# Mutating a nanobody against a Bacteroidales MmcQ/YjbR protein

The target was an MmcQ/YjbR family DNA-binding protein from Bacteroidales.

Target sequence: MNIQEIQNYCQSLPNTEKAMPCGENLLVFHMEGNIYLYVWLKAPIPSISVKLLPERGKELRERYNAISPAYHICEKHWNDIFIEETFPNDMIEEWIKESYDLVKTELPDLAYSRI

Starting nanobody, numbered sequentially along the chain: EVQLVESGGGVVQPGGSLRLSCAASGFTFDRGTLYWYRQAAGIERELIASITPKGLTWYVDSVKGRFTISRDNSENTMYLQMNSLRAEDTGLYYCAKERPFDILKGDFNEEDLDVWGQGTLVTVSS

Predicted structure:
């Protein structure tokens, strides 16, 4: 899966915006400033970071050697996925969607609405 | 201080083999992807191999099937086994690691993204 395919998929998700907070090094996708996907543009091997529930992240890391705890994001629930010739697009899209859905539930308006 | 030191370079005939080593001090390899680069005279530095913390490997096409990257996290050491060496493999070989930073704390520095060794010279003489 390449950068253009990632951008096309993320743009299909409601309330998605993109930004490049570190110049040409990092592309992010967010909802109202809440990032759900990091795309590491200058990584020697193409990679992304997604947020997953702790048990889901643990399951994927145990199953796939291309999935590791995030290296540059010092929060528990972030996972790095190496995407160069590793997974079908549908699997990467599913994990992006899981991250999107998780972050969506963490937005202040959604958290307030649940009470 | 974080340091990387390469060793194992030398002069070898075409078809020969060398094993390069990269030793780390001041940090551990267990959390990061490690890289081998090479640089021939007059050419930009080229990524040739990488290995993730969990052992997923990547190779540039020109070395696939001839070079094998490995890591020993308990020894803080990475290796590059180079077989079937060719004249075009001549160059200065560097190990590298992305410098750790936390994007959430804003300690990103675009000009200081990597930790590099000084390099070890490989000469494939005909």
């Amino acid at each position: 899966m390449n950068i253009q395919e990632i951008q096309n998929y993320c743009q299909s998700l409601p309330n998605t915006e993109k930004a490049m907070p570190c110049g040409e090094n990092l592309l992010v996708f967010h909802m109202e400033g809440n990032i759900y996907l990091y795309v590491w543009l200058k990584a020697p091997i193409p990679s992304i970071s997604v947020k997953l529930l702790p048990e889901r992240g643990k399951e994927l890391r145990e199953r796939y050697n291309a999935i590791s705890p995030a290296y540059h994001i010092c929060e528990k629930h972030w996972n790095d996925i190496f995407i160069e010739e590793t997974f079908p697009n549908d699997m990467i899209e599913e994990w992006i969607k899981e991250s999107y859905d998780l972050v969506k539930t963490e937005l202040p308006d959604l958290a307030y609405s649940r009470i | 201080e974080v340091q990387l030191v390469e060793s194992g370079g030398g002069v070898v005939q075409p078809g020969g083999s060398l094993r390069l080593s990269c030793a780390a001090s001041g940090f551990t390899f267990d959390r990061g992807t490690l890289y081998w680069y090479r640089q021939a005279a007059g050419i930009e530095r080229e990524l040739i191999a990488s290995i993730t913390p969990k052992g997923l490997t990547w190779y540039v096409d020109s070395v696939k099937g001839r070079f094998t990257i490995s890591r020993d996290n308990s020894e803080n050491t990475m290796y590059l086994q180079m077989n079937s060496l060719r004249a075009e493999d001549t160059g200065l070989y560097y190990c590298a690691k992305e410098r750790p930073f936390d994007i959430l704390k804003g300690d990103f520095n675009e000009e200081d993204l990597d930790v590099w060794g000084q390099g070890t010279l490989v000469t494939v003489s005909s």

All structures and changes in binding were predicted by computation, and none was checked by experiment.

## 1. L56->F and L113->F

The binder's L56, in CDR2, lay against target N65 and A66, while its L113, in CDR3, only grazed target N25. The variant was predicted to bind better and became the parent.

F56 kept the old contacts and reached target F82 and T86, and F113 settled against target N25 and K42. Elsewhere, binder K64 gained a salt bridge to target E85, and binder K54 lost its packing against target R61. The larger rings probably covered more surface, though neither mutation could be credited alone.

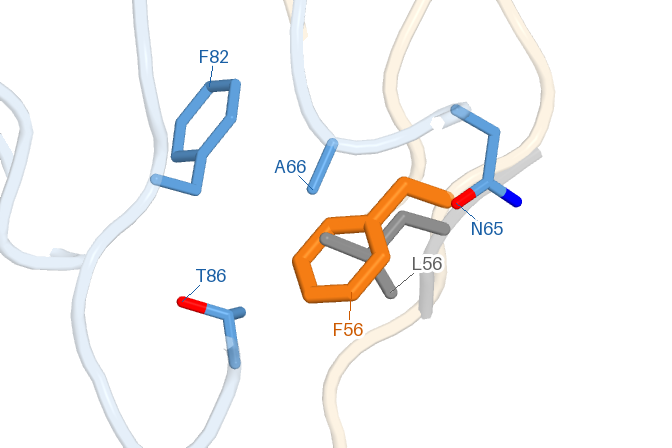
L56->F beside target N65, A66, F82 and T86, with the old side chain gray, the new one orange and target residues blue. Only one of the repeated predictions is pictured each time, with dashes for its possible hydrogen bonds; only those that persist from model to model count as bonds in the text.

## 2. Y35->M

Binder Y35, in CDR1, rested on target P44. The predicted effect of methionine was strongly negative, and the parent was kept.

No reliable binding arrangement emerged. Aromatic rings stack well against proline, and a flexible methionine may have been a poor substitute for that flat face.

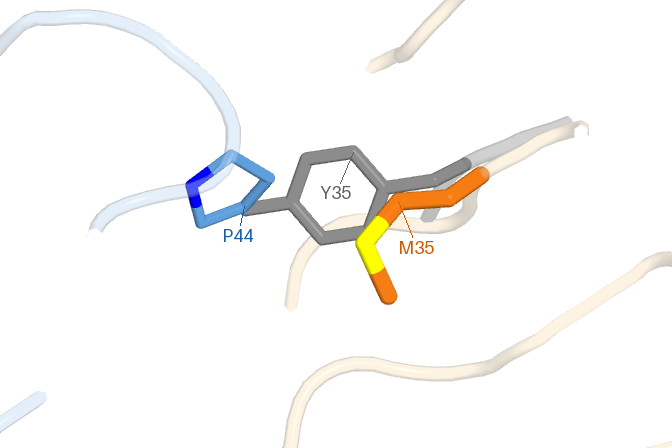
Y35->M with target P44.

## 3. F56->Y

The parent's F56 touched target N65, A66, F82 and T86. With tyrosine, the nanobody was expected to be a weaker binder, so phenylalanine stayed.

Y56 held all those contacts except F82. Its added hydroxyl may have shifted the ring or been costly to bury.

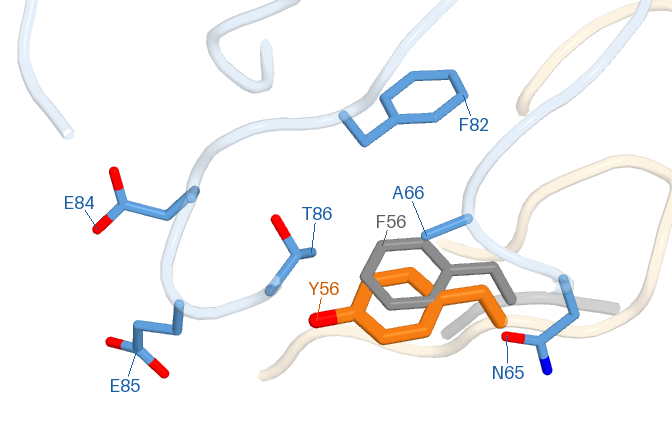
F56->Y among target N65, A66, F82, E84, E85 and T86.

## 4. K97->L

Binder K97, at the start of CDR3, hydrogen-bonded to target Y71. Leucine was predicted to be helpful and was carried forward.

L97 made no lasting contact with the target, although binder T33 now met target F82. The contacts did not readily explain the gain; leucine may have supported the base of the loop better than a charged side chain.

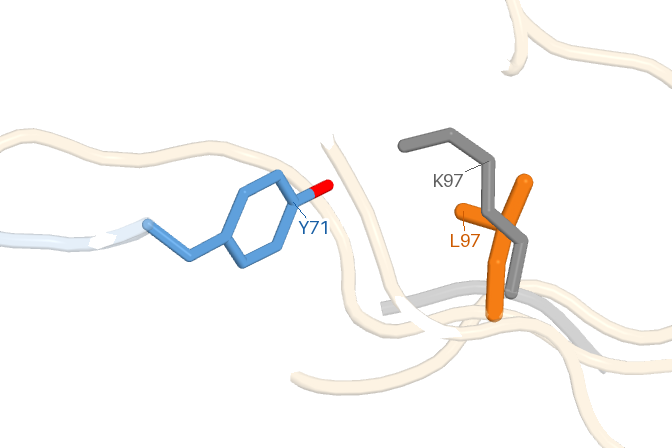
K97->L with target Y71.

## 5. R99->D

In CDR3, binder R99 only brushed target Y71 and H72. The modelled interaction got much weaker, and the mutation was dropped.

The variant could not be placed on the target with confidence. Such light contacts hardly explained this, so arginine may have mattered for the loop's shape or charge balance.

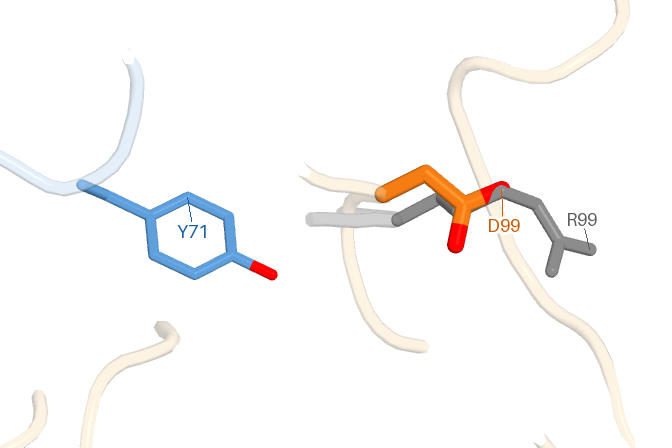
R99->D near target Y71.

## 6. R99->H and F108->V

Binder R99 skimmed target Y71 and H72, and F108, further along CDR3, leaned on target C22 and N25. The pair was predicted to be very harmful, leaving the parent unchanged.

No dependable complex was found. Valine may have been too short to replace the ring, but losing R99, as in variant 5, could also have been responsible.

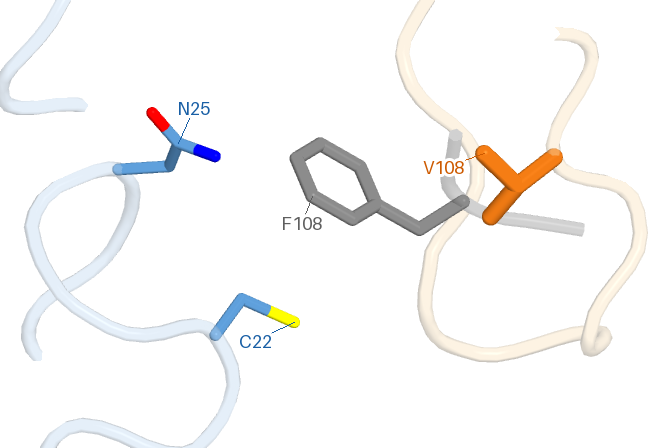
F108->V with target C22 and N25.

## 7. R31->Y and E110->H

Binder R31, in CDR1, lay against target Y71, and binder E110, in CDR3, against target N25. This variant was predicted to bind far worse and was set aside.

Its position on the target was uncertain. Each mutation exchanged a flexible, charged side chain for a ring, and either might have fitted poorly.

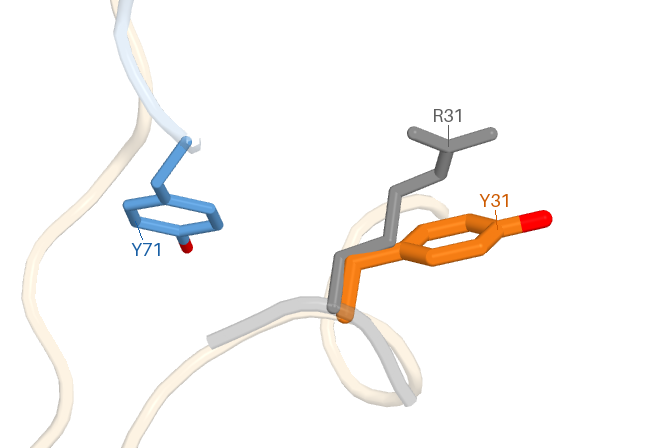
R31->Y beside target Y71.

## 8. R31->G and I103->E

Binder R31 contacted target Y71. Binder I103, in CDR3, nestled among target L26, Y38 and I73 and shared a backbone hydrogen bond with H72. The predicted effect was strongly negative, and neither mutation was kept.

There was no trustworthy bound structure. A charge would probably be costly in that hydrophobic patch, while glycine removed the side chain that had met Y71; the effects could not be separated.

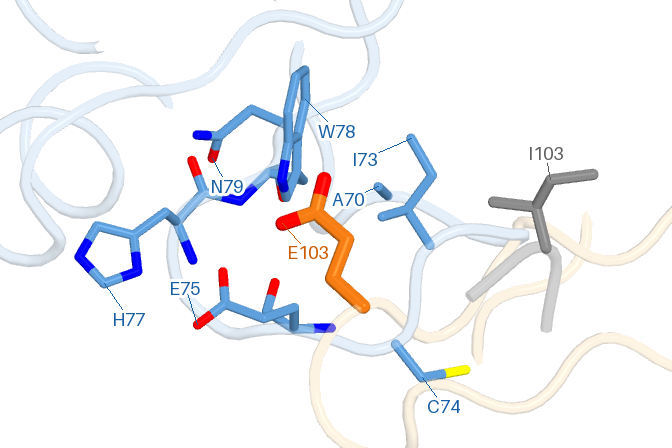
I103->E, laid onto the earlier design's pose, with target A70, I73, C74, E75, H77, W78 and N79.

## 9. W58->V

Binder W58, in CDR2, sat against target I45. The modelled interaction got stronger with valine, and this variant became the parent.

V58 still touched I45. Binder F27, S50 and P53 gained contacts with target Y71, I45 and F82, respectively, while binder T33 left F82 and L47 left I45. The smaller side chain probably let the surrounding loops settle more favorably.

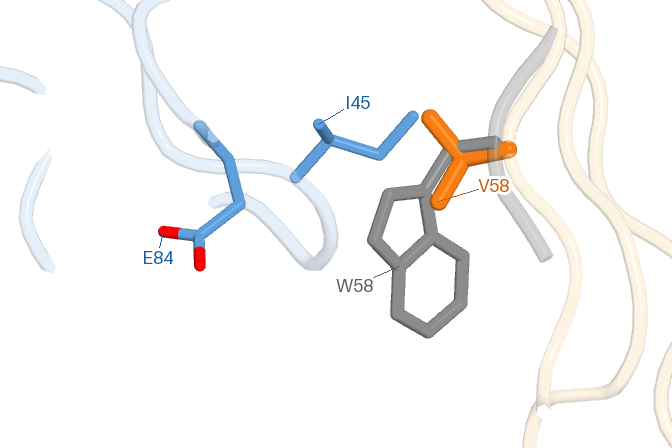
W58->V with target I45 and E84.

## 10. F27->Y

In CDR1, binder F27 now rested on target Y71. Tyrosine was predicted to be harmless but offered no clear gain, so the parent stayed.

Y27 kept that contact and added a hydrogen bond to Y71, against which binder E98 also packed. The new bond may only have repaid the cost of displacing water.

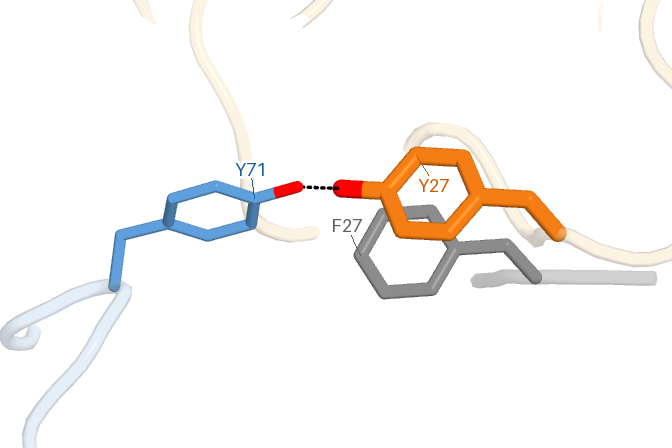
F27->Y beside target Y71.

## 11. K54->V

Binder K54, in CDR2, lay along target N65. The valine variant was expected to be a much weaker binder and was discarded.

V54 still met N65, but binder T52 and R31 lost hydrogen bonds to the backbones of target N65 and Y71, and binder F27 left Y71. New contacts from binder E98 to target H72 and binder I103 to target W40 did not compensate. The short, branched side chain may have shifted the whole nanobody.

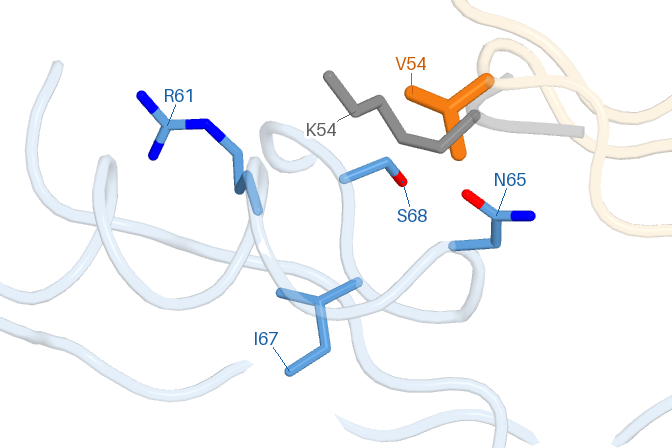
K54->V among target R61, N65, I67 and S68.

## 12. F56->Y and F101->T

Binder F56 touched target N65, A66 and T86. Binder F101, in CDR3, pressed against target W40 and H72, its backbone hydrogen-bonding to H72. Together the mutations were predicted to be very harmful, and both were dropped.

No convincing placement resulted. F56->Y alone had cost less in an earlier parent, which suggested, without isolating it, that losing the F101 ring added to the damage.

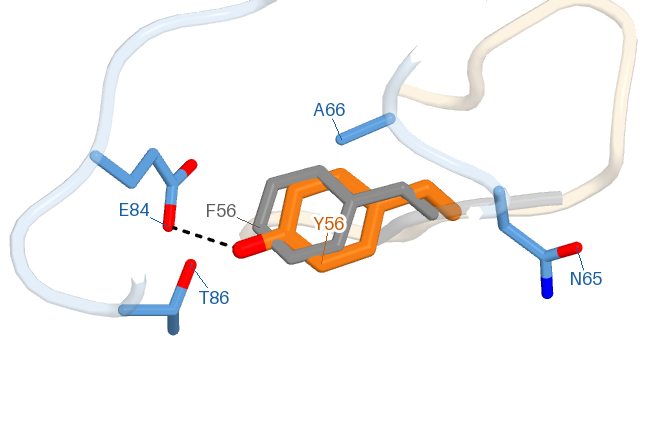
F56->Y with target N65, A66, E84 and T86.

## 13. E98->H

Binder E98, in CDR3, touched target P44 and hydrogen-bonded through its backbone to target Y71. The histidine variant was predicted to bind worse and was not adopted.

H98 kept the Y71 bond but traded P44 for contact with target A43 and a hydrogen bond to the backbone of K42. These contacts did not clearly explain the decline; glutamate's charge may have been useful.

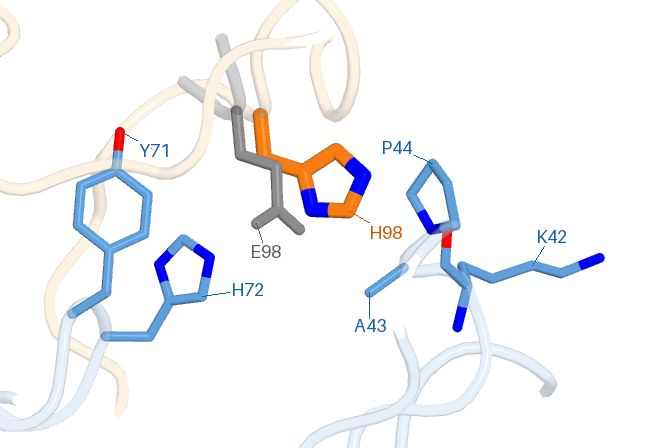
E98->H among target K42, A43, P44, Y71 and H72.

## 14. P100->T

Binder P100, in CDR3, made only glancing contact with target Y71 and H72. The modelled interaction got far weaker, so proline was retained.

T100 packed against Y71, and binder E98 and F101 gained contacts. However, binder D102 lost its hydrogen bond to target C74, and binder F27 and P53 parted from target Y71 and F82. Proline's rigidity had probably held the loop in a suitable shape.

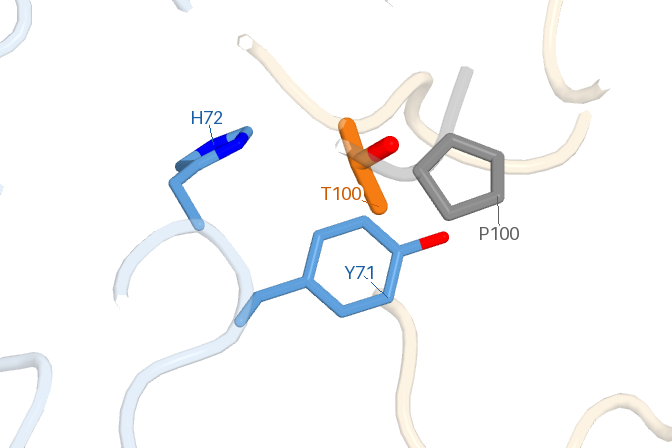
P100->T with target Y71 and H72.

## 15. D114->L

Binder D114, late in CDR3, had no persistent contact with the target. The predicted effect of leucine was positive, and the variant became the parent.

L114 reached target P44. Binder F113 gained target A43, while binder E98 packed against target Y71 and hydrogen-bonded to H72. A nonpolar side chain likely suited the proline ring better than a carboxylate did.

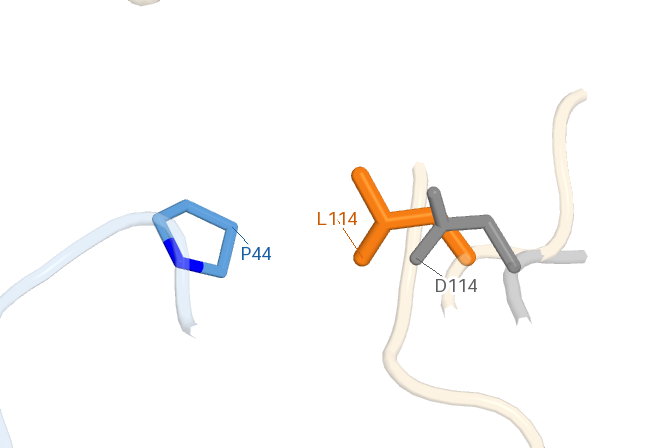
D114->L beside target P44.

## 16. T33->D and D102->N

Binder T33, in CDR1, grazed target I45 and F82. Binder D102, in CDR3, touched target C74 and hydrogen-bonded to its backbone. The variant was expected to be a far weaker binder, and the parent stood.

N102 preserved both interactions, and D33 lay against F82. Binder L47 replaced S50 on target I45, and binder F56 regained F82. A charge beside hydrophobic residues may have been costly, as may the loss of charge at 102.

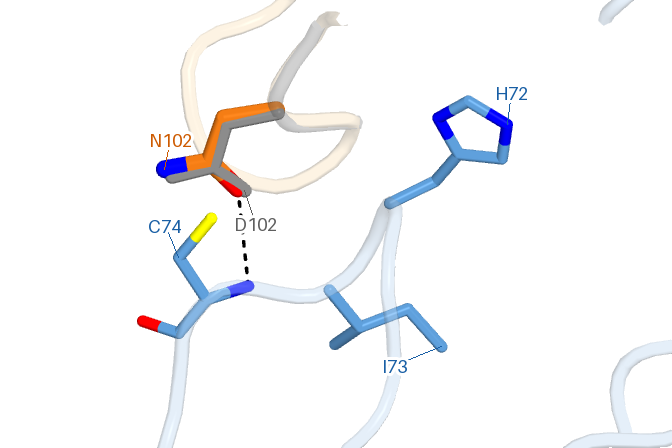
D102->N with target H72, I73 and C74.

## 17. R31->Y and Y35->M

Binder R31 lay on target Y71 and hydrogen-bonded to its backbone, while binder Y35 covered target P44. The combination was predicted to bind much worse and was rejected.

Y31 touched target P69 and Y71 without that bond, and M35 still met P44. Binder T52 and E98 lost hydrogen bonds to target N65 and H72. Both mutations had appeared in earlier unfavorable variants, so both may have contributed.

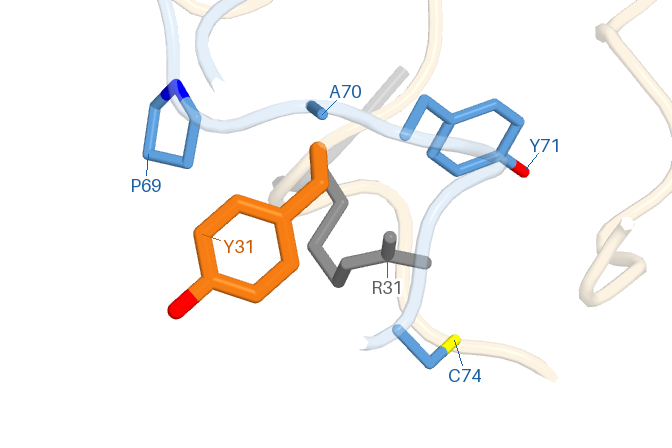
R31->Y among target P69, A70, Y71 and C74.

## 18. D102->F and F113->I

Binder D102 touched target C74 and bonded to its backbone, and binder F113 rested on target K42 and A43. The predicted effect was strongly negative, and the parent was kept.

F102 touched C74 without the hydrogen bond, and I113 reached only K42. Binder R31 and E98 lost hydrogen bonds to target Y71 and H72, and binder I103 left target I73. Losing a polar anchor, an aromatic ring or both probably loosened CDR3.

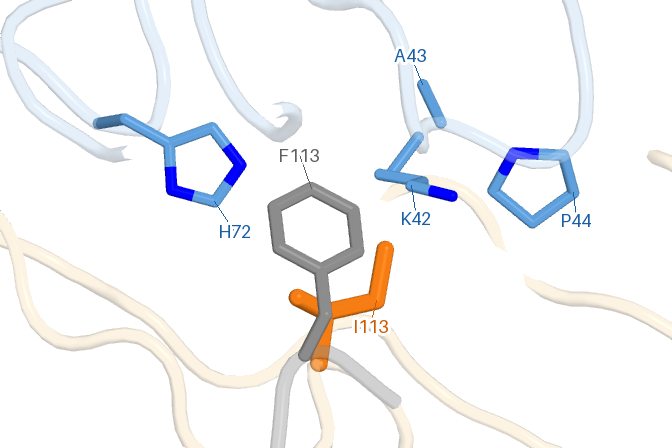
F113->I with target K42, A43, P44 and H72.

## The final design

Variant 15 was the best overall, carrying L56->F, W58->V, K97->L, L113->F and D114->L. It was predicted to bind far better than the starting nanobody, with a confidently modelled interface.

Final sequence: EVQLVESGGGVVQPGGSLRLSCAASGFTFDRGTLYWYRQAAGIERELIASITPKGFTVYVDSVKGRFTISRDNSENTMYLQMNSLRAEDTGLYYCALERPFDILKGDFNEEDFLVWGQGTLVTVSS

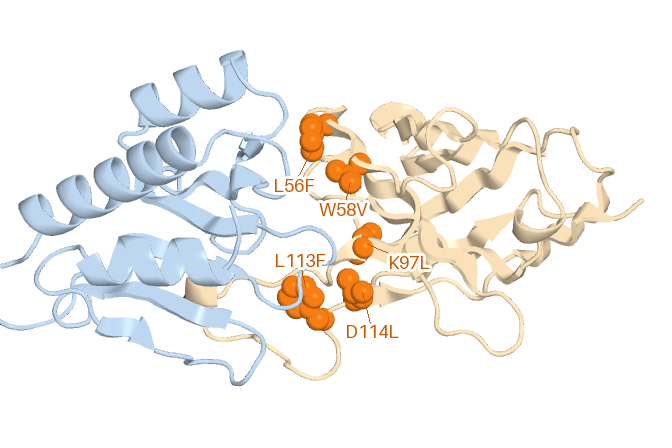
The whole final complex, with the target pale blue, the binder pale orange and side chains that differ from the start as orange spheres.

## What this target wants from a binder

The predictions favored a CDR3 lying along target Y71 to E75: aromatic F101 against W40 and H72, hydrophobic I103 among L26, Y38 and I73, and acidic E98 and D102 bonding to H72 and the C74 backbone. From CDR1, R31 bonded to the backbone of target Y71. Of these binder positions, only 98 was mutated alone.

Around target K42 to I45, the predictions favored aromatic or nonpolar binder residues: Y35, F113, L114 and a compact valine rather than tryptophan at 58. Near target N65, they preferred phenylalanine to tyrosine at binder position 56 and lysine to valine at 54. Leucine was favored at 97 despite giving up a hydrogen bond.

They argued against replacing binder R99 or P100, however light their contacts, and, less certainly, against acids at binder positions 33 and 103, which faced hydrophobic surface. An added hydrogen bond, as at 27 or 98, did not by itself improve predicted binding.